# Substitutions in a nanobody against a Streptomycetaceae DUF7848 protein

Target, a DUF7848 domain-containing protein (possibly one domain of it): MMPDAANADAPVRSAARGRYRFREYHVTAVPDSLAVPTVAAVCVTGEESNCGATSGTLHTPDELTRWIAGHCAATGHELYEQTTRTLLRADPGAWQ

Starting nanobody: EVQLVESGGGLVQAGGSLRLSCVASGITISDNWLAWYRQPPGNERDWVATIFGDNPNYADSVKGRFTVSRDNAKNTLYLQMNSLEPEDTATYYCWDFDNDIWGQGTLVTVSS

The target site comprised a loop (A53 to G56, and L58) and a helical surface from E63 to T75. The nanobody's N55 and N57, in CDR2, hydrogen-bonded to the loop backbone, while its F52 spanned loop and helix. Its W33 (CDR1), Y37 and W47 (framework), and W95 and F97 (CDR3) lined the helical surface, and its D31 and D98 engaged target R66.

All structures and outcomes here were computed predictions, not laboratory measurements. Numbering is sequential along each chain, and residues are the binder's unless marked as the target's.

## Step 1: Y33, Q52 and S97

Given W to Y at position 33, F to Q at 52 and F to S at 97, the variant was expected to bind far worse than the start. The original rings had covered target L58 and much of the helical surface. No reliable pose emerged, and the three effects could not be separated.

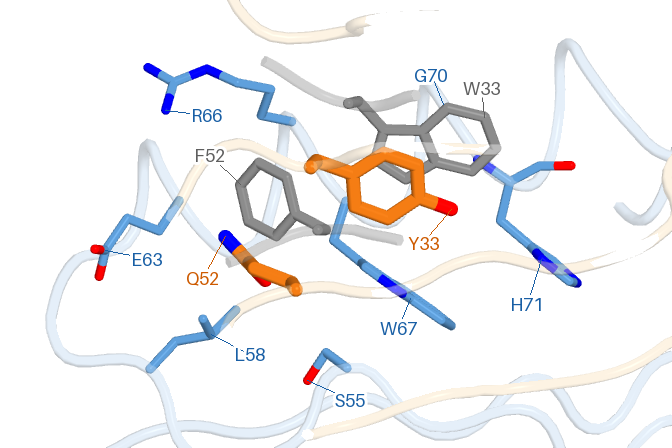
The Y33 and Q52 substitutions (old side chains gray, new orange) near target R66, W67 and H71 (blue). Only one of the repeated predictions is pictured each time, with dashes for its possible hydrogen bonds; the text counts only contacts that most of the models share.

## Step 2: G31, R32 and L52

With D to G at position 31, N to R at 32 and F to L at 52, predicted engagement faded sharply. D31 had made a backbone hydrogen bond with target R66, which N32 grazed and F52 lay against. The variant could not be placed with confidence.

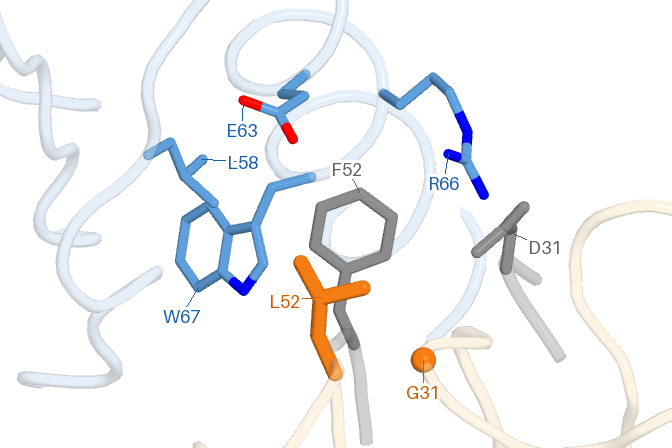
The L52 and G31 substitutions near target E63, R66 and W67.

## Step 3: G57

With N to G at position 57 alone, the binder was predicted to bind far worse. N57 had rested against target A53 and hydrogen-bonded to the backbone of target T54. Glycine gave no dependable pose, perhaps because it removed a side chain anchoring CDR2.

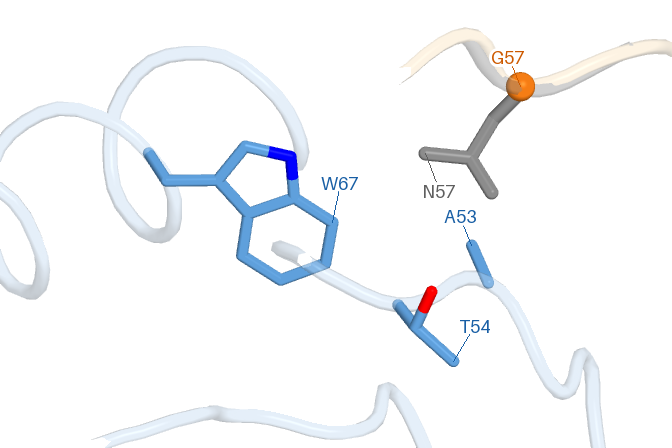
The G57 substitution, overlaid on the earlier pose, near target A53 and T54.

## Step 4: L53 and T55

Given G to L at position 53 and N to T at 55, the variant was expected to surpass the running best in binding. L53 brushed target L58 and E63, where glycine had made no stable contact. T55 lay along target T54, S55 and G56, keeping the hydrogen bond to the target backbone at S55 but losing that at T54. Added packing at either position may have outweighed this loss. Both substitutions were carried forward.

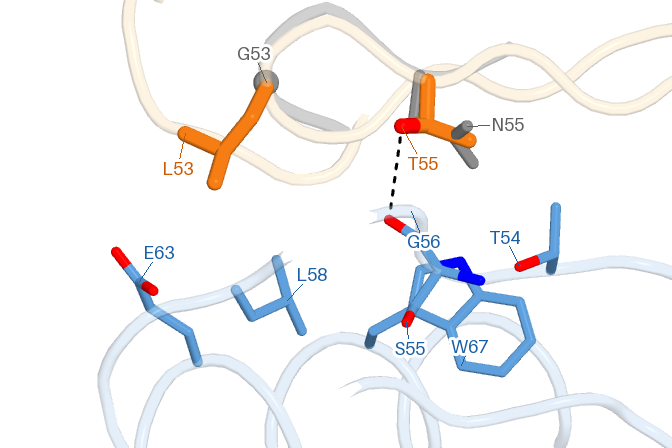
The T55 and L53 substitutions near target T54, S55, L58 and E63.

## Step 5: D32, N52 and H55

Modelled engagement fell steeply with N to D at position 32, F to N at 52 and T to H at 55. No trustworthy pose remained. Asparagine probably could not replace the phenyl ring against target L58 and W67, though the other changes may have contributed.

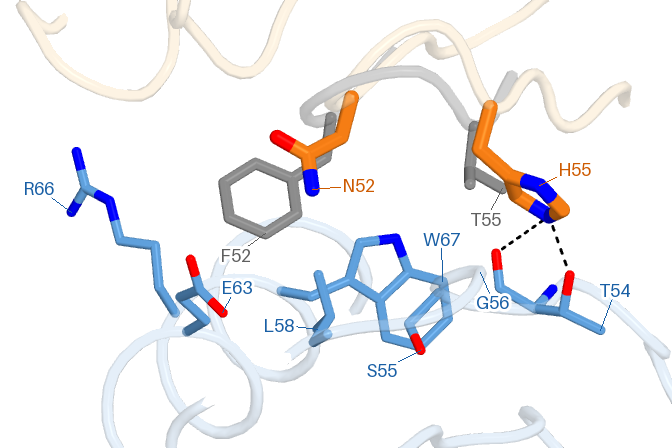
The H55 and N52 substitutions near target S55, L58 and W67.

## Step 6: S98

With D to S at position 98, the binder was predicted to bind worse. The salt bridge to target R66 disappeared, serine found no lasting partner, and W33 lost contact with target A74. This suggested that a negative charge beside the arginine was useful.

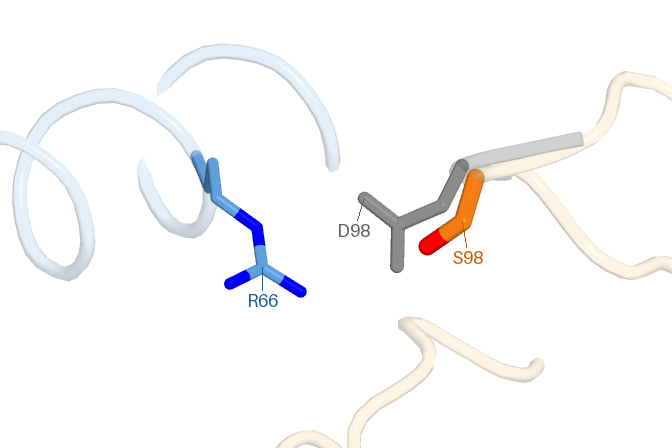
The S98 substitution near target R66.

## Step 7: L52, W97 and E98

Given F to L at position 52, F to W at 97 and D to E at 98, binding was expected to fall far short of the running best. The pose was uncertain. Leucine removed a ring from beside target W67, and tryptophan may have fitted poorly where F97 had covered target A69, G70 and A73.

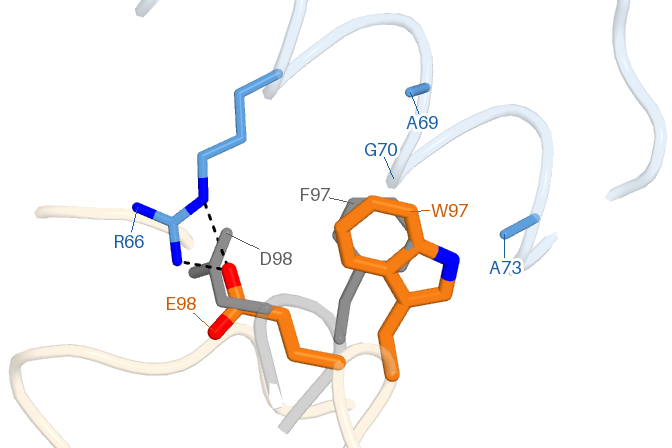
The W97 and E98 substitutions near target R66, A69, G70 and A73.

## Step 8: H52

Predicted engagement weakened greatly with F to H at position 52 alone. F52 had contacted target L58, E63, R66 and W67, whereas histidine yielded no convincing pose. Aromaticity alone seemed insufficient, histidine being smaller and more polar.

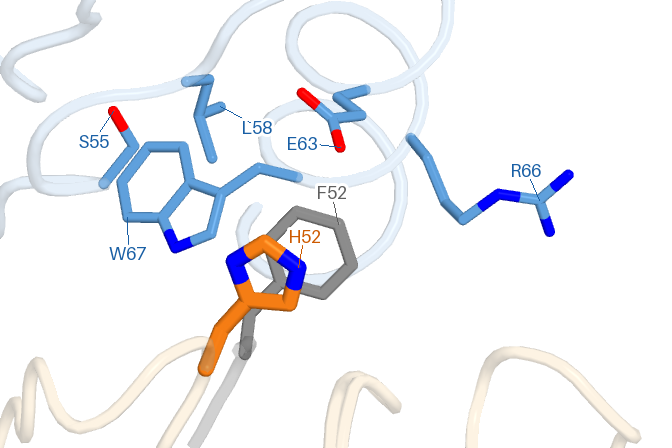
The H52 substitution near target L58, E63, R66 and W67.

## Step 9: F33

With W to F at position 33, the binder was predicted to bind better. F33 kept the contacts with target W67, G70 and H71 and gave up target A74. The smaller ring may have sat more comfortably over the shallow surface at target G70. This variant became the running best.

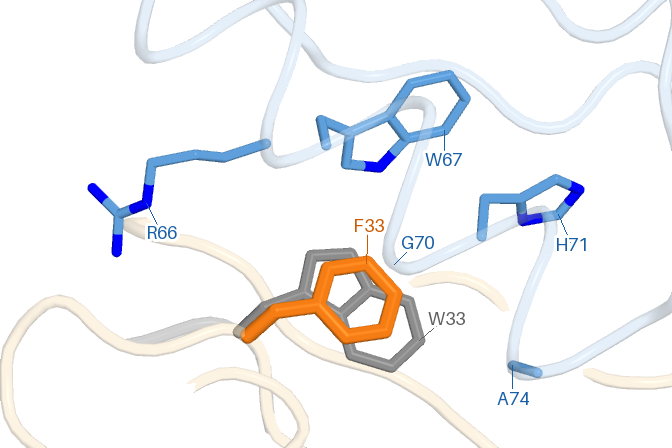
The F33 substitution near target W67, G70, H71 and A74.

## Step 10: V33, Y55 and P57

Given F to V at position 33, T to Y at 55 and N to P at 57, expected binding dropped far below the running best. Residues facing both the target's helix and its loop changed together, and no reliable pose was found. Valine's short reach and proline's rigid backbone were possible causes.

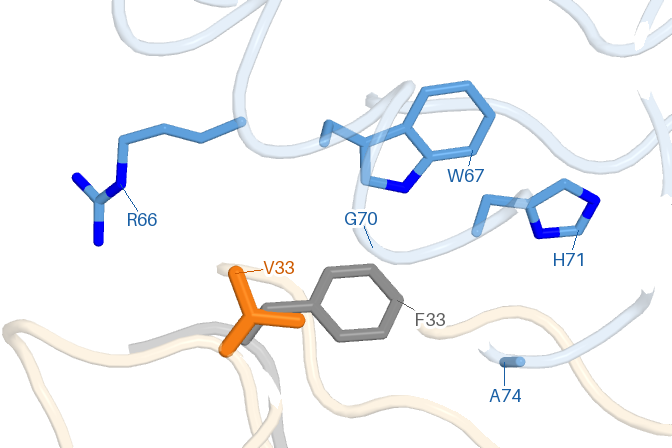
The V33 substitution, overlaid on the earlier pose, near target W67, G70 and H71.

## Step 11: G54 and S55

Computed engagement faded with D to G at position 54 and T to S at 55. Position 54 made no stable contact in either form. The new serine hydrogen-bonded to the backbone of target T54 and S55 but lost threonine's packing. The missing methyl group or glycine's flexibility may have been responsible.

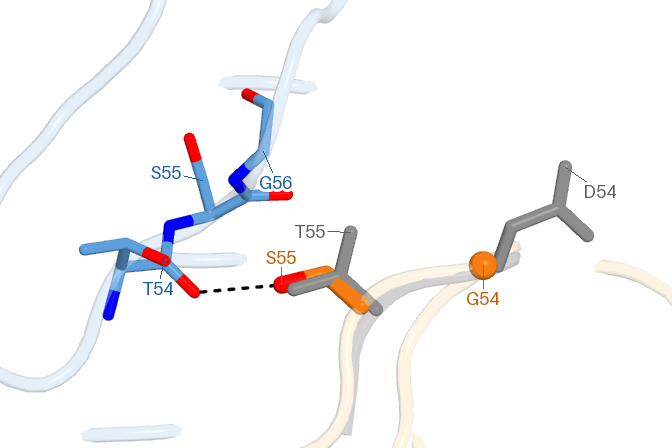
The S55 and G54 substitutions near target T54, S55 and G56.

## Step 12: Y55 and L57

With T to Y at position 55 and N to L at 57, the binder was predicted to bind far worse. Y55 contacted target S55 to T57, hydrogen-bonding to the latter's backbone. L57 touched target A53 and W67 but lost the bond to target T54, and Y37 stopped packing against target A74. The new contacts apparently did not make up for the old.

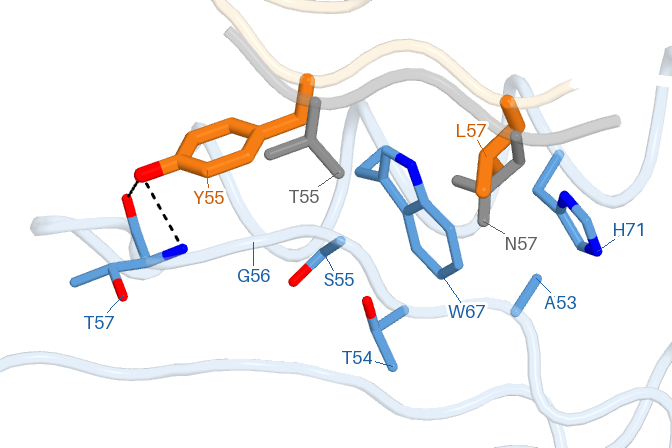
The Y55 and L57 substitutions near target A53, T54, T57 and W67.

## Step 13: V33 and M52

Given F to V at position 33 and F to M at 52, the variant was expected to bind far less well than the running best. V33 reached only target R66, M52 kept only target E63 and W67, and W95 lost target A74. Together, these hydrophobic replacements seemed unable to cover what the two rings had.

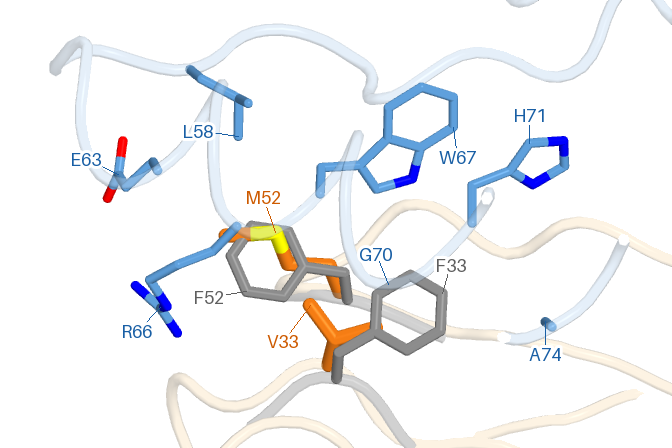
The M52 and V33 substitutions near target E63, R66 and W67.

## Step 14: H32, E98 and V99

Predicted engagement intensified with N to H at position 32, D to E at 98 and N to V at 99. H32 still only grazed target R66, E98 preserved the salt bridge to it, and position 99 remained without a stable contact. Y37 lost its packing against target A74. These contacts did not explain the gain. All three substitutions were carried forward.

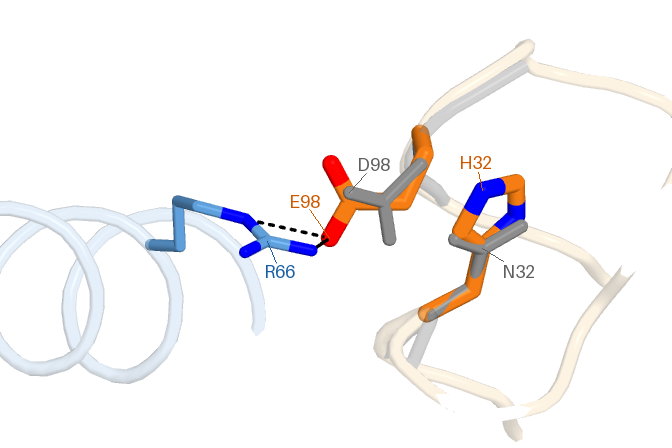
The E98 and H32 substitutions near target R66.

## Step 15: Q33, K53 and Q57

With F to Q at position 33, L to K at 53 and N to Q at 57, the binder was predicted to bind far worse. K53 and D31 gained salt bridges to target E63 and R66, respectively, and Q57 kept asparagine's contacts. Q33 hydrogen-bonded to the backbone of target R66 but lost target H71. Y37 regained packing against target A74 while W95 lost it. Burying polar groups may have cost more than their bonds returned.

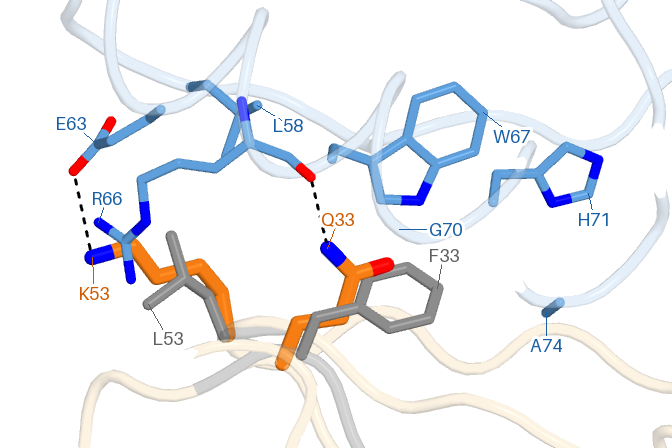
The Q33 and K53 substitutions near target E63, R66 and H71.

## Step 16: M33 and N55

Given F to M at position 33 and T to N at 55, binding was expected to fall short of the running best. M33 retained target W67, G70 and H71. N55 traded packing against target T54 for a hydrogen bond to its backbone, and Y37 again lay against target A74. Methionine's flexibility or threonine's removal may have mattered, but the contacts did not settle which.

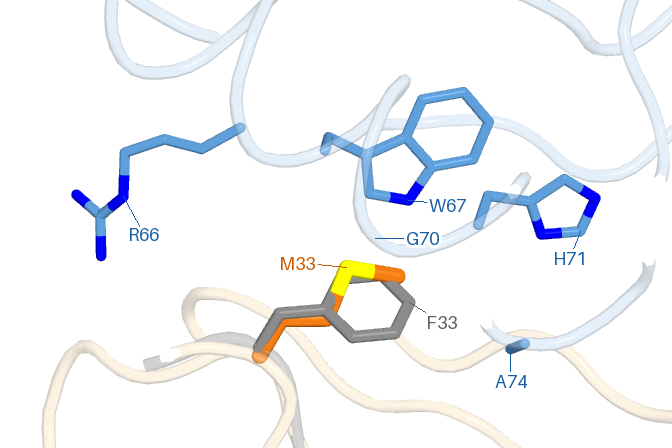
The M33 substitution near target W67, G70 and H71.

## Step 17: L32, E57 and D98

Modelled engagement declined sharply with H to L at position 32, N to E at 57 and E to D at 98. The contacts with target A53, T54 and R66 persisted and offered no explanation. Since earlier running bests had carried D98, suspicion fell on L32 or on E57's charge beside the target backbone.

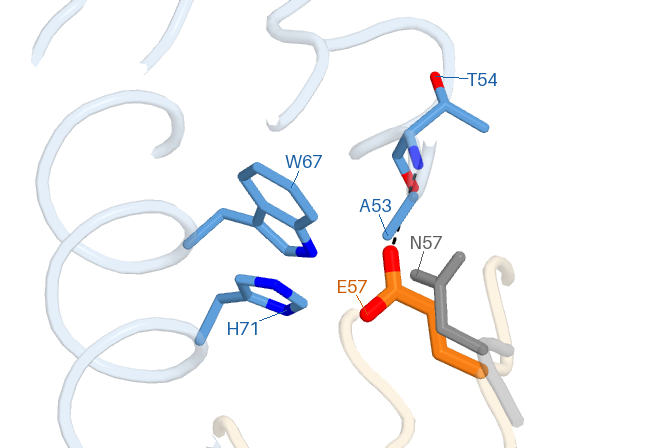
The E57 substitution near target A53 and T54.

## Step 18: R52

With F to R at position 52 alone, the binder was predicted to bind far worse. No credible pose emerged. A flexible, positive side chain probably suited neither the hydrophobic surface of target L58 and W67 nor the neighbouring target R66.

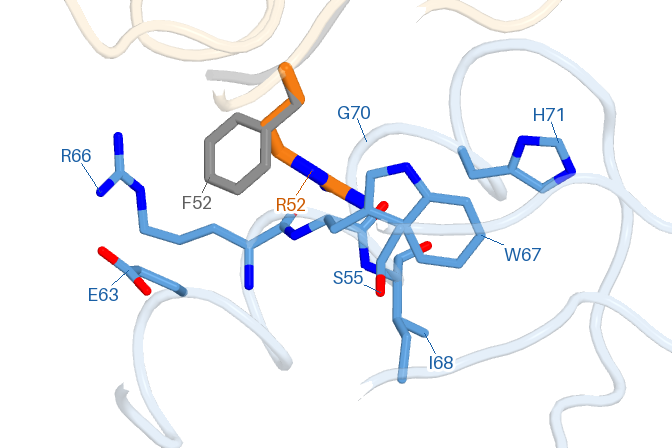
The R52 substitution, overlaid on the earlier pose, near target E63, R66 and W67.

## Step 19: H33, E52 and N97

Given F to H at position 33, F to E at 52 and F to N at 97, expected binding fell far short of the running best. Three hydrophobic rings facing the target's helical surface gave way to polar side chains, probably undermining the packing, and the pose could not be established.

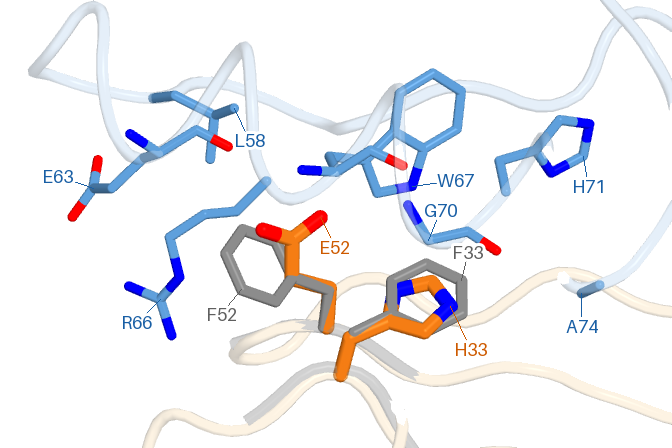
The E52 and H33 substitutions, overlaid on the earlier pose, near target L58, W67 and H71.

## The overall best design

Final sequence, from step 14: EVQLVESGGGLVQAGGSLRLSCVASGITISDHFLAWYRQPPGNERDWVATIFLDTPNYADSVKGRFTVSRDNAKNTLYLQMNSLEPEDTATYYCWDFEVDIWGQGTLVTVSS

This design differed from the start by H32, F33, L53, T55, E98 and V99. It was predicted to bind far better than the start, with moderate confidence in the modelled interface.

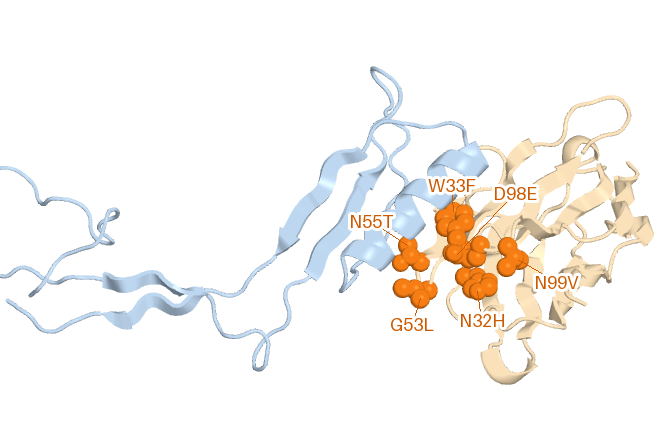
The final complex, with the target pale blue, the binder pale orange and the substituted side chains as orange spheres.

## What the target wanted from a binder

The predictions favored hydrophobic aromatic rings along the target's helical surface. Every variant lacking F52 fared far worse, including the single changes to histidine and arginine. At position 33, phenylalanine beat tryptophan. F97, W95, W47 and Y37 met the stretch from target A69 to T75, although F97 was changed only in combinations and the others never.

At the target's loop, the predictions favored compact, neutral hydrogen-bonding residues: N57, whose replacements all came in far worse variants, and T55, which arrived together with hydrophobic L53. Opposite target R66, they favored an acidic residue at position 98.

The changes to avoid were replacing F52 or N57, neutralizing position 98, and trading several rings for small or polar side chains. Extra salt bridges or hydrogen bonds did not by themselves ensure better predicted binding.